The target was a methylase involved in ubiquinone/menaquinone biosynthesis, possibly a single domain of it. The site was a largely hydrophobic patch of helices and neighboring loops, bordered by arginines.

Target sequence: MTAVLTIEQPAYFDRLAEVEAAHWWSLGMWRLGAHWLDATLRGRQGLAALDVGCGTGQTALRLACRPEIGSVVGLDPSAEALAHARRRHAFPLVRGSALDLPFGKSRFDVITCFDVLQHLPQDGDRRAADELYRVLAPGGVALVRSNAQAWTSASPAVEGGYRLGALVKVFEVSGFTVSHATHANCLPALVQELRGRLVRSGRAGPSSHPSGGGLRIRLPHPWVNRLMGSVATAEAVVAGRLNARLPFGHSTMLLVSRNDER

Starting 80-residue minibinder: MSDFFDKLKDDPRYRRLDRRLDRIEERADKRFDRLKKRAKKRDKKDGKDNIKKITDIHDFLKEFTRYFMAALFSVLKQLV

Folding the sequences together gives this model.
């Protein structure tokens, strides 16, 4: 029996951190970007990294475990998330917004920005990209992930979702070079879309969705998690090592770089 | 989806795949019509209504196959 946890409860963030560490989606999405970082950061060491929107700190921890990274800072606007992260991690944590990063220019060599841009107010993504550019050192890179927009005309629009080309343009306007871009989580998105179509076509009329307001934080059955992990790992190899763009998915991912200007 | 399929339909190799999938789906629909007749007789005897369920599975498999093969083609085209 699964207890429903809310964000106000301390156990919520502990459970979220445990799920993020082992869930097939979280691991697979990280592996995709990690392949790009492996190639891009080869031969470097002592790099300074920033995780924008670090939440419980899982991405920042994964960065800190990389051999090229000498230091990591995590940044998040939520005092509650940072309180949890401080109990579990030793790397520095800063409360702040992607819209106004509390750092000087050219401070970091590697930035991660996962699932932040889709939550920002109108034009906030442009402002955040400008801030990422400012704090990124020349020759530095940023790994960006955001929600993807609906990829079929039959699906409702995704609030805050990006078409891949639109996200690329946001970063190009801010001065970045986009070296890699792809959708991510392609096969699960296909299955989810088609299952959703069956539900919609089988309805006689509108119904209220009494789905509980609580968040379920749960790993799938171990064999399901292992199987889906294999699928996600294969997609990560296709996109991350072989550099083929996946044509759709739940997420958009970019690797962007700052040229040697200023 | 429209940008994805639109680009693929410009490729003659994809158009050949697309036509082959059309033929496969046509044969699958004929088999499905026979299955529906048997299920209809069984539902009348058993008092169950399984026709909706098997139709949903058939539709899912057809669409999944089409989109999966399109996605696979798109990926393989980039690797060759």
């Amino acid at each position: 029996m699964t207890a429903v946890l809310t964000i106000e409860q301390p156990a919520y963030f502990d459970r979220l951190a445990e799920v993020e560490a082992a869930h097939w989606w979280s691991l697979g999405m990280w592996r995709l970007g990690a392949h790009w970082l492996d190639a891009t950061l080869r031969g470097r060491q002592g790099l300074a990294a920033l995780d924008v929107g670090c939440g419980t700190g899982q991405t920042a921890l994964r960065l800190a475990c990389r051999p090229e990274i000498g230091s990591v800072v995590g940044l998040d606007p939520s005092a509650e998330a940072l309180a949890h992260a401080r109990r579990r991690h030793a790397f520095p944590l800063v409360r702040g917004s992607a819209l106004d990063l509390p750092f000087g220019k050219s401070r970091f060599d590697v930035i991660t920005c996962f699932d932040v841009l889709q939550h920002l107010p109108q034009d906030g993504d442009r402002r955040a990209a400008d801030e990422l550019y400012r704090v990124l050192a020349p020759g530095g890179v940023a790994l960006v992930r955001s929600n993807a927009q609906a990829w079929t005309s039959a699906s409702p629009a995704v609030e805050g979702g990006y078409r891949l080309g639109a996200l690329v343009k946001v970063f190009e306007v801010s001065g970045f070079t986009v070296s890699h871009a792809t959708h991510a989580n392609c096969l699960p998105a296909l299955v989810q879309e088609l299952r959703g179509r069956l539900v919609r076509s089988g309805r006689a009329g509108p119904s209220s969705h009494p789905s509980g307001g609580g968040l379920r934080i749960r790993l799938p059955h171990p064999w399901v998690n292992r199987l889906m992990g294999s699928v996600a790992t294969a997609e990560a190899v296709v996109a991350g090592r072989l550099n083929a763009r996946l044509p759709f998915g739940h997420s958009t991912m970019l690797l962007v770089s700052r040229n040697d200007e200023r | 989806m429209s940008d994805f399929f639109d680009k693929l339909k410009d490729d003659p190799r994809y158009r050949r795949l697309d036509r082959r999938l059309d033929r496969i789906e046509e044969r699958a629909d004929k088999r499905f019509d026979r299955l529906k007749k048997r299920a209809k007789k069984r539902d009348k005897k058993d008092g169950k209504d399984n026709i909706k369920k098997i139709t949903d599975i058939h539709d899912f498999l057809k669409e999944f196959t089409r989109y999966f093969m399109a996605a696979l083609f798109s990926v393989l085209k980039q690797l060759v």

All structures and binding effects here were calculated, and only experiments could confirm them.

The starting binder engaged mainly through its third helix. Its Phe60, Phe64, Tyr67 and Phe68 covered the target's Leu187, Leu190, Val191 and Leu194, while its Glu63 formed a salt bridge with target Arg197. Farther along, its Ala71, Gln78 and Leu79 met the target's 242–248 stretch, joined by Phe4 from the first helix.

Round 1 put tyrosine in place of Lys52, leucine in place of Val75 and methionine in place of Leu79, and the design was predicted to bind much more weakly. Lys52 and Val75 had only grazed the target, whereas Leu79 had rested against target Leu242 and Ala244. The variant could not be placed reliably on the target, so the cause remained unclear.

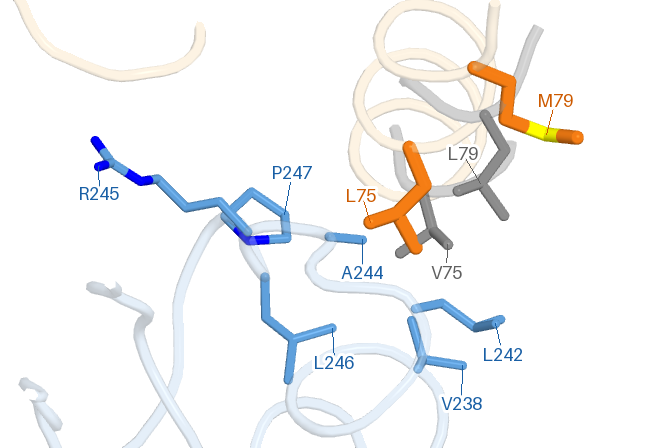
Leucine in place of Val75 and methionine in place of Leu79 near target Val238, Leu242 and Ala244, with old side chains gray, new ones orange and target residues blue. These views use one predicted model apiece and draw its polar contacts as dashes; the discussion ignores those that don't recur across predictions.

With leucine in place of Phe4, tyrosine in place of Phe68 and serine in place of Ala71, round 2 was also predicted to bind far more weakly. Phe4 had lain against target Pro247 and Phe248, Phe68 against Leu187, and Ala71 against Phe248. No dependable complex emerged, but removing a ring and adding two hydroxyls plausibly suited this greasy surface poorly.

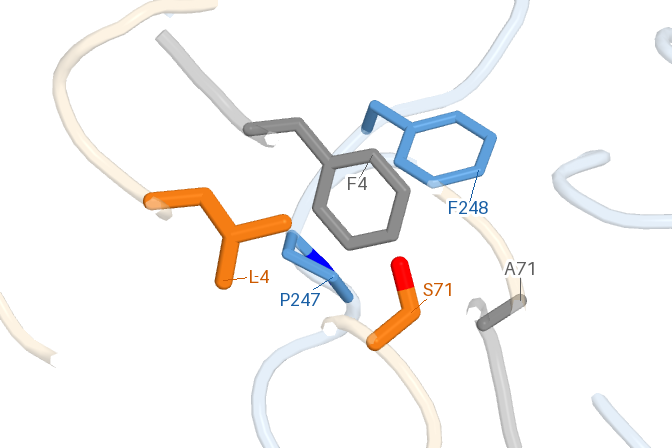
Serine in place of Ala71 and leucine in place of Phe4, with target Pro247 and Phe248.

Round 3 introduced aspartate in place of Ser2, glutamate in place of Lys52 and tyrosine in place of Ser74, and was predicted to bind more tightly. Ser74 had scarcely reached target Pro247, but Tyr74 packed against it, as aromatic rings often do with proline. Asp2 brushed target Trp151 and Ser153, and Glu52 brushed Arg203. The tyrosine was the likeliest contributor, though it was not tested alone. All three mutations were kept in the best design so far.

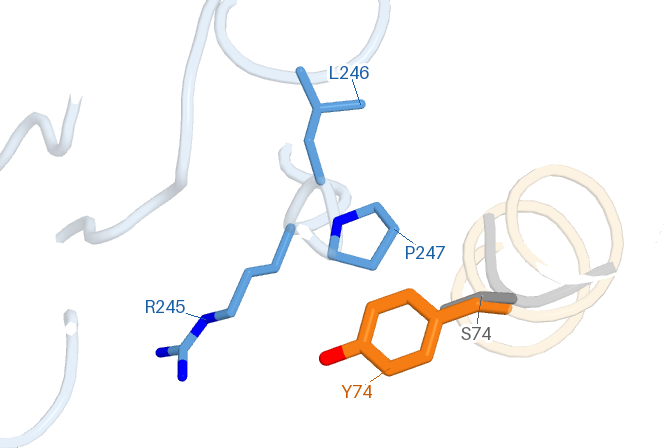
Tyrosine in place of Ser74, beside target Arg245, Leu246 and Pro247.

In round 4, methionine in place of Glu52, phenylalanine in place of Tyr67 and glutamate in place of Leu79 gave a design predicted to bind much more weakly. Tyr67 had been touching target Trp151 and Leu190, and Leu79 had covered Leu242 and Ala244. A charge at that nonpolar spot may have been costly, as may the loss of the tyrosine hydroxyl, but the model was too uncertain to tell.

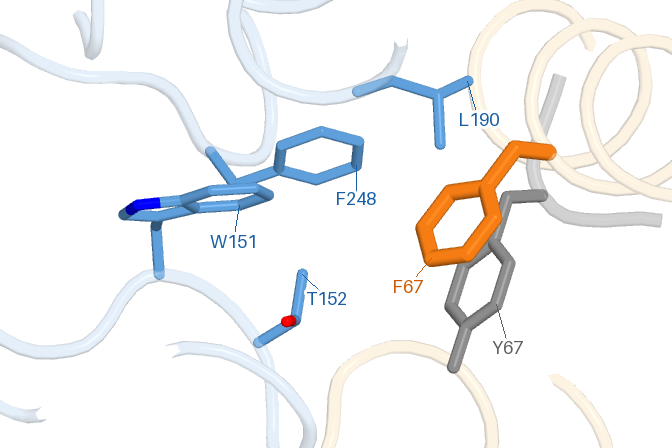
Phenylalanine in place of Tyr67, among target Trp151, Thr152, Leu190 and Phe248.

Round 5 combined leucine in place of Phe5, isoleucine in place of Asp59 and alanine in place of Val80, and the result was predicted to bind more tightly. Asp59 had made no lasting contact, whereas Ile59 settled against target Leu198 and Arg203. Positions 5 and 80 stayed off the interface, and the binder's Met1 lost a contact with target Thr152. Extending the hydrophobic face at position 59 was the most plausible explanation, and the three mutations were carried forward together.

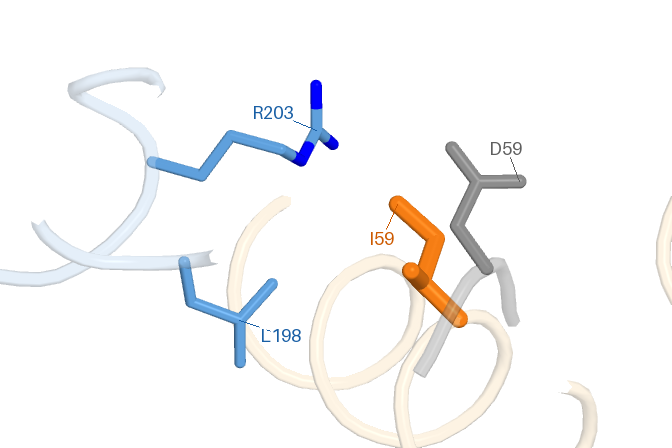
Isoleucine in place of Asp59, with target Leu198 and Arg203.

Leucine in place of Tyr67, valine in place of Ala71 and alanine in place of Leu79 made up round 6, which was predicted to bind far more weakly. Leu67 touched target Leu190 and Leu194 but gave up the tyrosine's contacts with Trp151 and Arg197, including a hydrogen bond to the latter. Ala79 no longer reached Leu242 or Ala244, and Ile59 slipped off Leu198. Val71 added target Cys186 and Pro247 to its Phe248 contact, and the binder's Met1 and Phe60 also gained partners, but the losses apparently outweighed these gains.

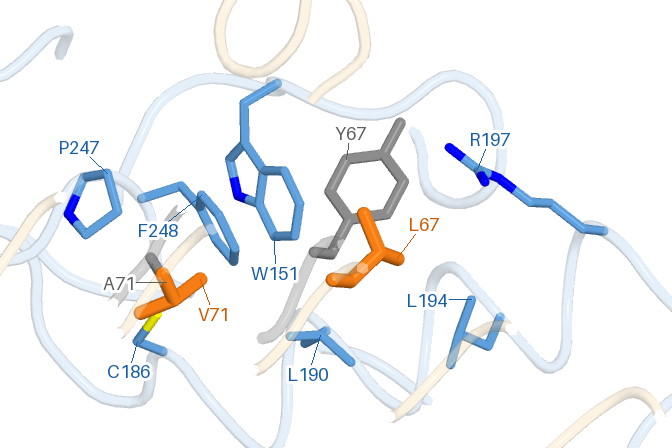
Leucine in place of Tyr67 and valine in place of Ala71, with target Trp151, Cys186, Leu190, Arg197 and Phe248.

For round 7, the mutations were phenylalanine in place of Met1, leucine in place of Ile59 and valine in place of Phe60, and the binder was predicted to bind much more weakly. Phe1 picked up target Ala150 and Trp151. However, Leu59 held neither Leu198 nor Arg203, and the smaller Val60 kept Leu194 but lost Val191. The binder's Tyr67 also let go of target Arg197. This suggested that shape and reach mattered here as well as hydrophobicity.

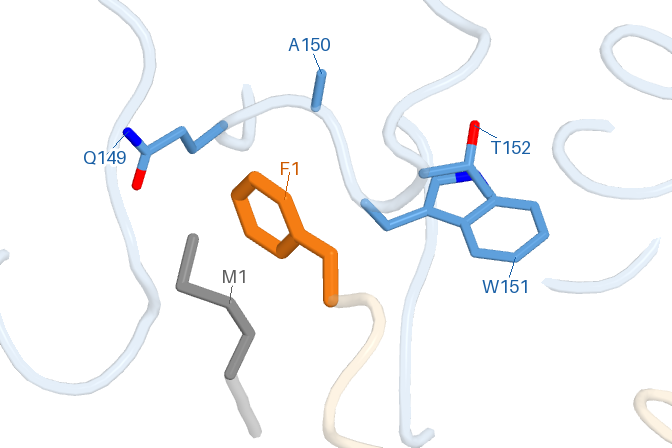
Phenylalanine in place of Met1 near target Ala150 and Trp151, with the old binder overlaid on the new pose.

Round 8 tested glycine in place of Leu61 alone and was predicted to bind about as tightly as the best design so far. Neither residue made steady contact with the target, which probably explained the tolerance, although a salt bridge between binder Asp56 and target Arg203 disappeared. The mutation was not kept.

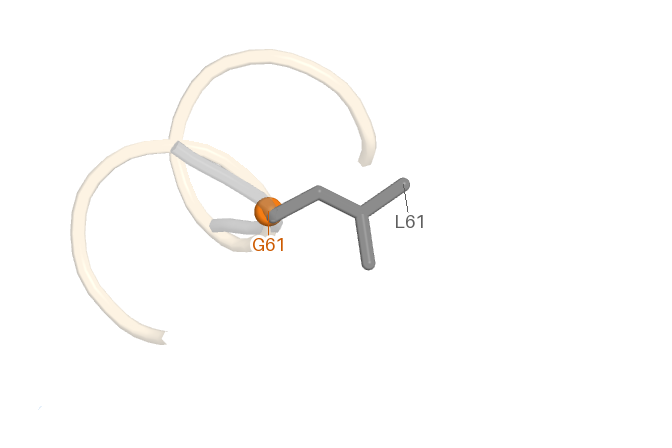
Glycine in place of Leu61, with no target residue near enough to draw.

Threonine in place of Asp3, phenylalanine in place of Glu63 and leucine in place of Tyr74 left the round 9 design predicted to bind far more weakly. Position 3 remained off the interface, Phe63 still met target Leu194, and Leu74 still met Pro247. Binder Met1 gained target Trp151 and Thr152, while the Asp56 salt bridge and Tyr67's packing against target Arg197 were lost. These shifts did not clearly account for so large a drop, though removing an acid near Arg197 and the ring at Pro247 may have contributed.

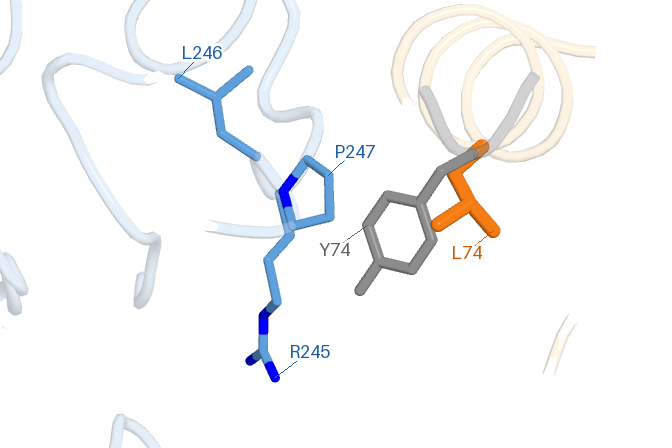
Leucine in place of Tyr74, beside target Arg245, Leu246 and Pro247.

Round 10 carried histidine in place of Ile59, tyrosine in place of Phe68 and glutamate in place of Tyr74, and was predicted to bind much more weakly. His59 only skimmed target Leu198, Glu74 only skimmed Pro247, and the binder's Asp56 lost its salt bridge. Tyr68 preserved the contact with target Leu187. The more polar residues at 59 and 74 seemed the likelier problem, since both left nonpolar surface less covered.

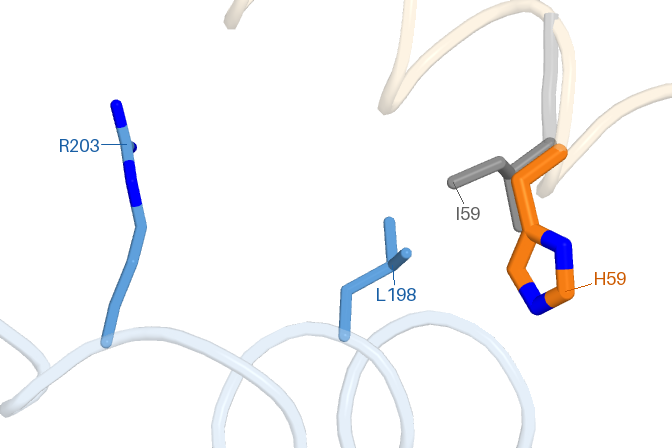
Histidine in place of Ile59, with target Leu198 and Arg203.

In round 11, lysine in place of Phe4, aspartate in place of Ile59 and alanine in place of Tyr74 produced a binder predicted to bind far more weakly. No trustworthy pose was found. Phe4 and Tyr74 had both leaned on target Pro247, and Ile59 on Leu198, so the mutations probably stripped hydrophobic contact from both ends of the site at once.

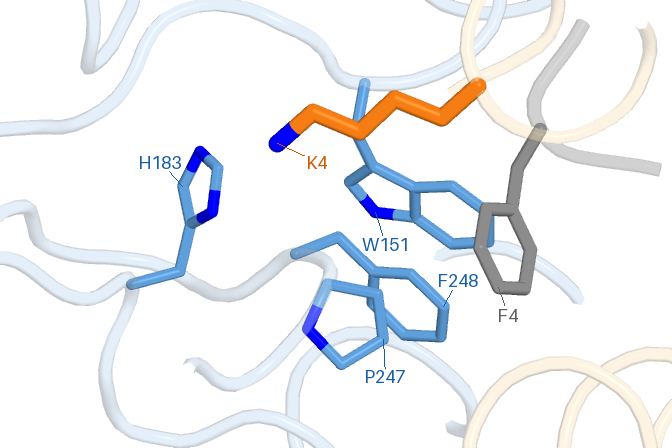
Lysine in place of Phe4 near target Pro247 and Phe248, with the variant overlaid on the earlier design's pose.

Round 12, with serine in place of Phe64, aspartate in place of Tyr74 and asparagine in place of Leu79, was likewise predicted to bind much more weakly. Phe64 had spanned target Leu190, Val191 and Leu194 at the center of the patch. The variant's position was uncertain, but three small polar residues were unlikely to replace the packing of two rings and a leucine.

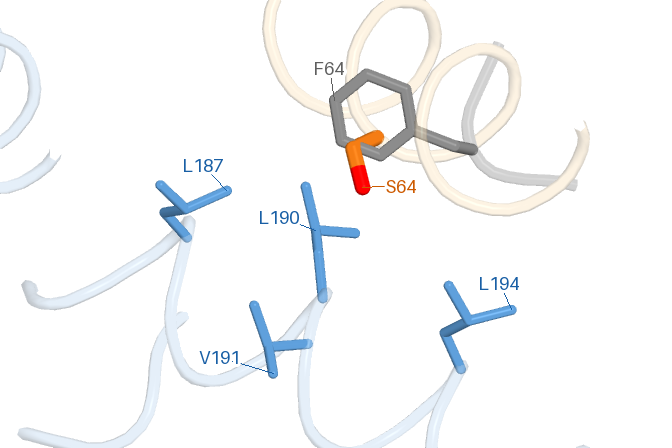
Serine in place of Phe64, among target Leu187, Leu190, Val191 and Leu194.

Lysine in place of Glu63 was the sole mutation of round 13, and this design was predicted to bind more weakly. Lys63 still lay against target Leu194 but brought a positive charge close to Arg197. The binder's Tyr67 lost its hydrogen bond to that arginine and its contact with Trp151, and Ile59 lost Leu198, although Met1 gained Trp151. Charge repulsion probably unsettled this edge of the interface.

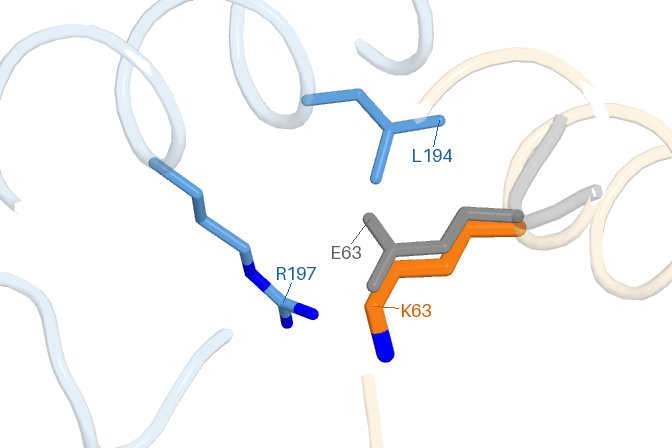
Lysine in place of Glu63, with target Leu194 and Arg197.

With only valine in place of Gln78, round 14 was predicted to bind far more weakly. Gln78 had packed against target Ala244 and Arg245 and hydrogen-bonded to the Arg245 backbone. Valine's short, nonpolar side chain offered no such bond, a likely reason for the drop, though the variant gave no reliable structure in which to check it.

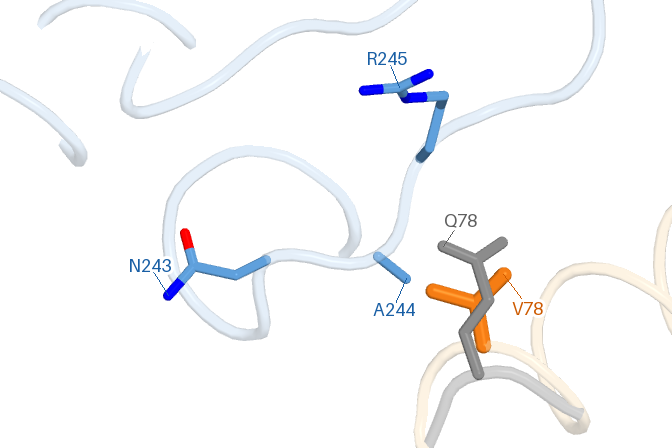
Valine in place of Gln78 near target Ala244 and Arg245, with the variant overlaid on the earlier design's pose.

Round 15 put isoleucine in place of Ala71, and the design was predicted to bind more tightly. Alanine had reached only target Phe248, whereas isoleucine also met Cys186 and Pro247, apparently filling spare room. The binder's Met1 gained target Trp151, Leu190 and Glu193, while Tyr67 gave up packing against Trp151 and Arg197. Valine had made the same three contacts at position 71 in round 6, suggesting that the drop there came from the accompanying mutations. The isoleucine was kept.

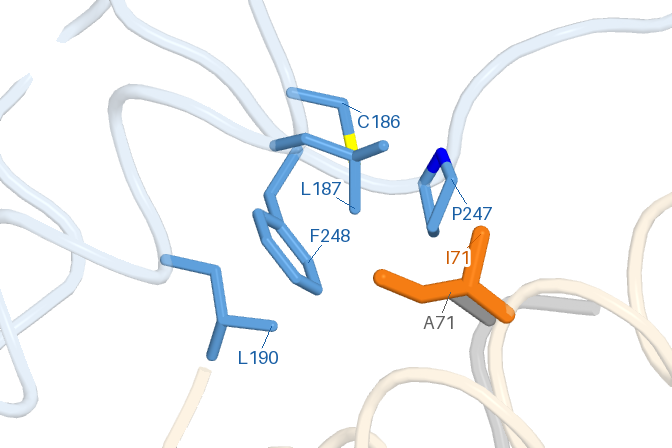
Isoleucine in place of Ala71, among target Cys186, Leu187, Leu190, Pro247 and Phe248.

The round 15 design was the best overall, predicted to bind far more tightly than the start and with a confidently modelled interface. It carried the new residues Asp2, Leu5, Glu52, Ile59, Ile71, Tyr74 and Ala80.

Final sequence: MDDFLDKLKDDPRYRRLDRRLDRIEERADKRFDRLKKRAKKRDKKDGKDNIEKITDIHIFLKEFTRYFMAILFYVLKQLA

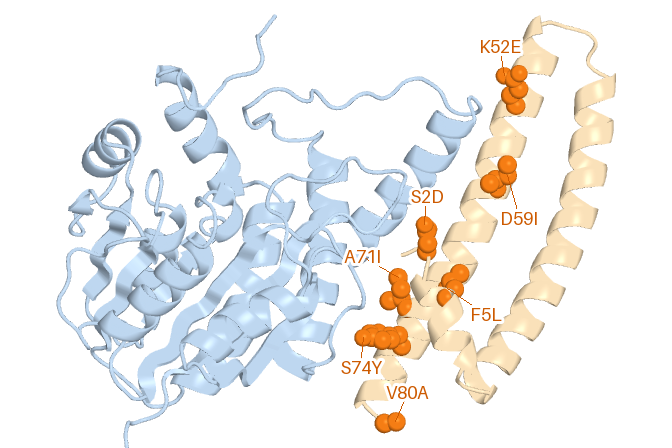
The final complex, with the target pale blue, the binder pale orange and side chains that differ from the start as orange spheres.

Overall, the predictions favored a long hydrophobic face on the binder's third helix. Aromatic residues at 60, 64, 67 and 68 covered the target's Leu187, Leu190, Val191 and Leu194. Isoleucine suited position 59 against target Leu198 and position 71 against Cys186, Pro247 and Phe248. Rings at 4 and 74 flanked target Pro247, and leucine at 79 covered Leu242 and Ala244. At the edges, the models favored glutamine at 78 for the target's Arg245 backbone and glutamate at 63 for Arg197, with binder Asp2 and Asp56 also pairing with target Arg197 and Arg203, respectively.

The predictions argued most directly against a positive charge at 63 and against giving up the glutamine at 78. They also disfavored smaller or more polar residues along the hydrophobic face, although that evidence came from combined mutations.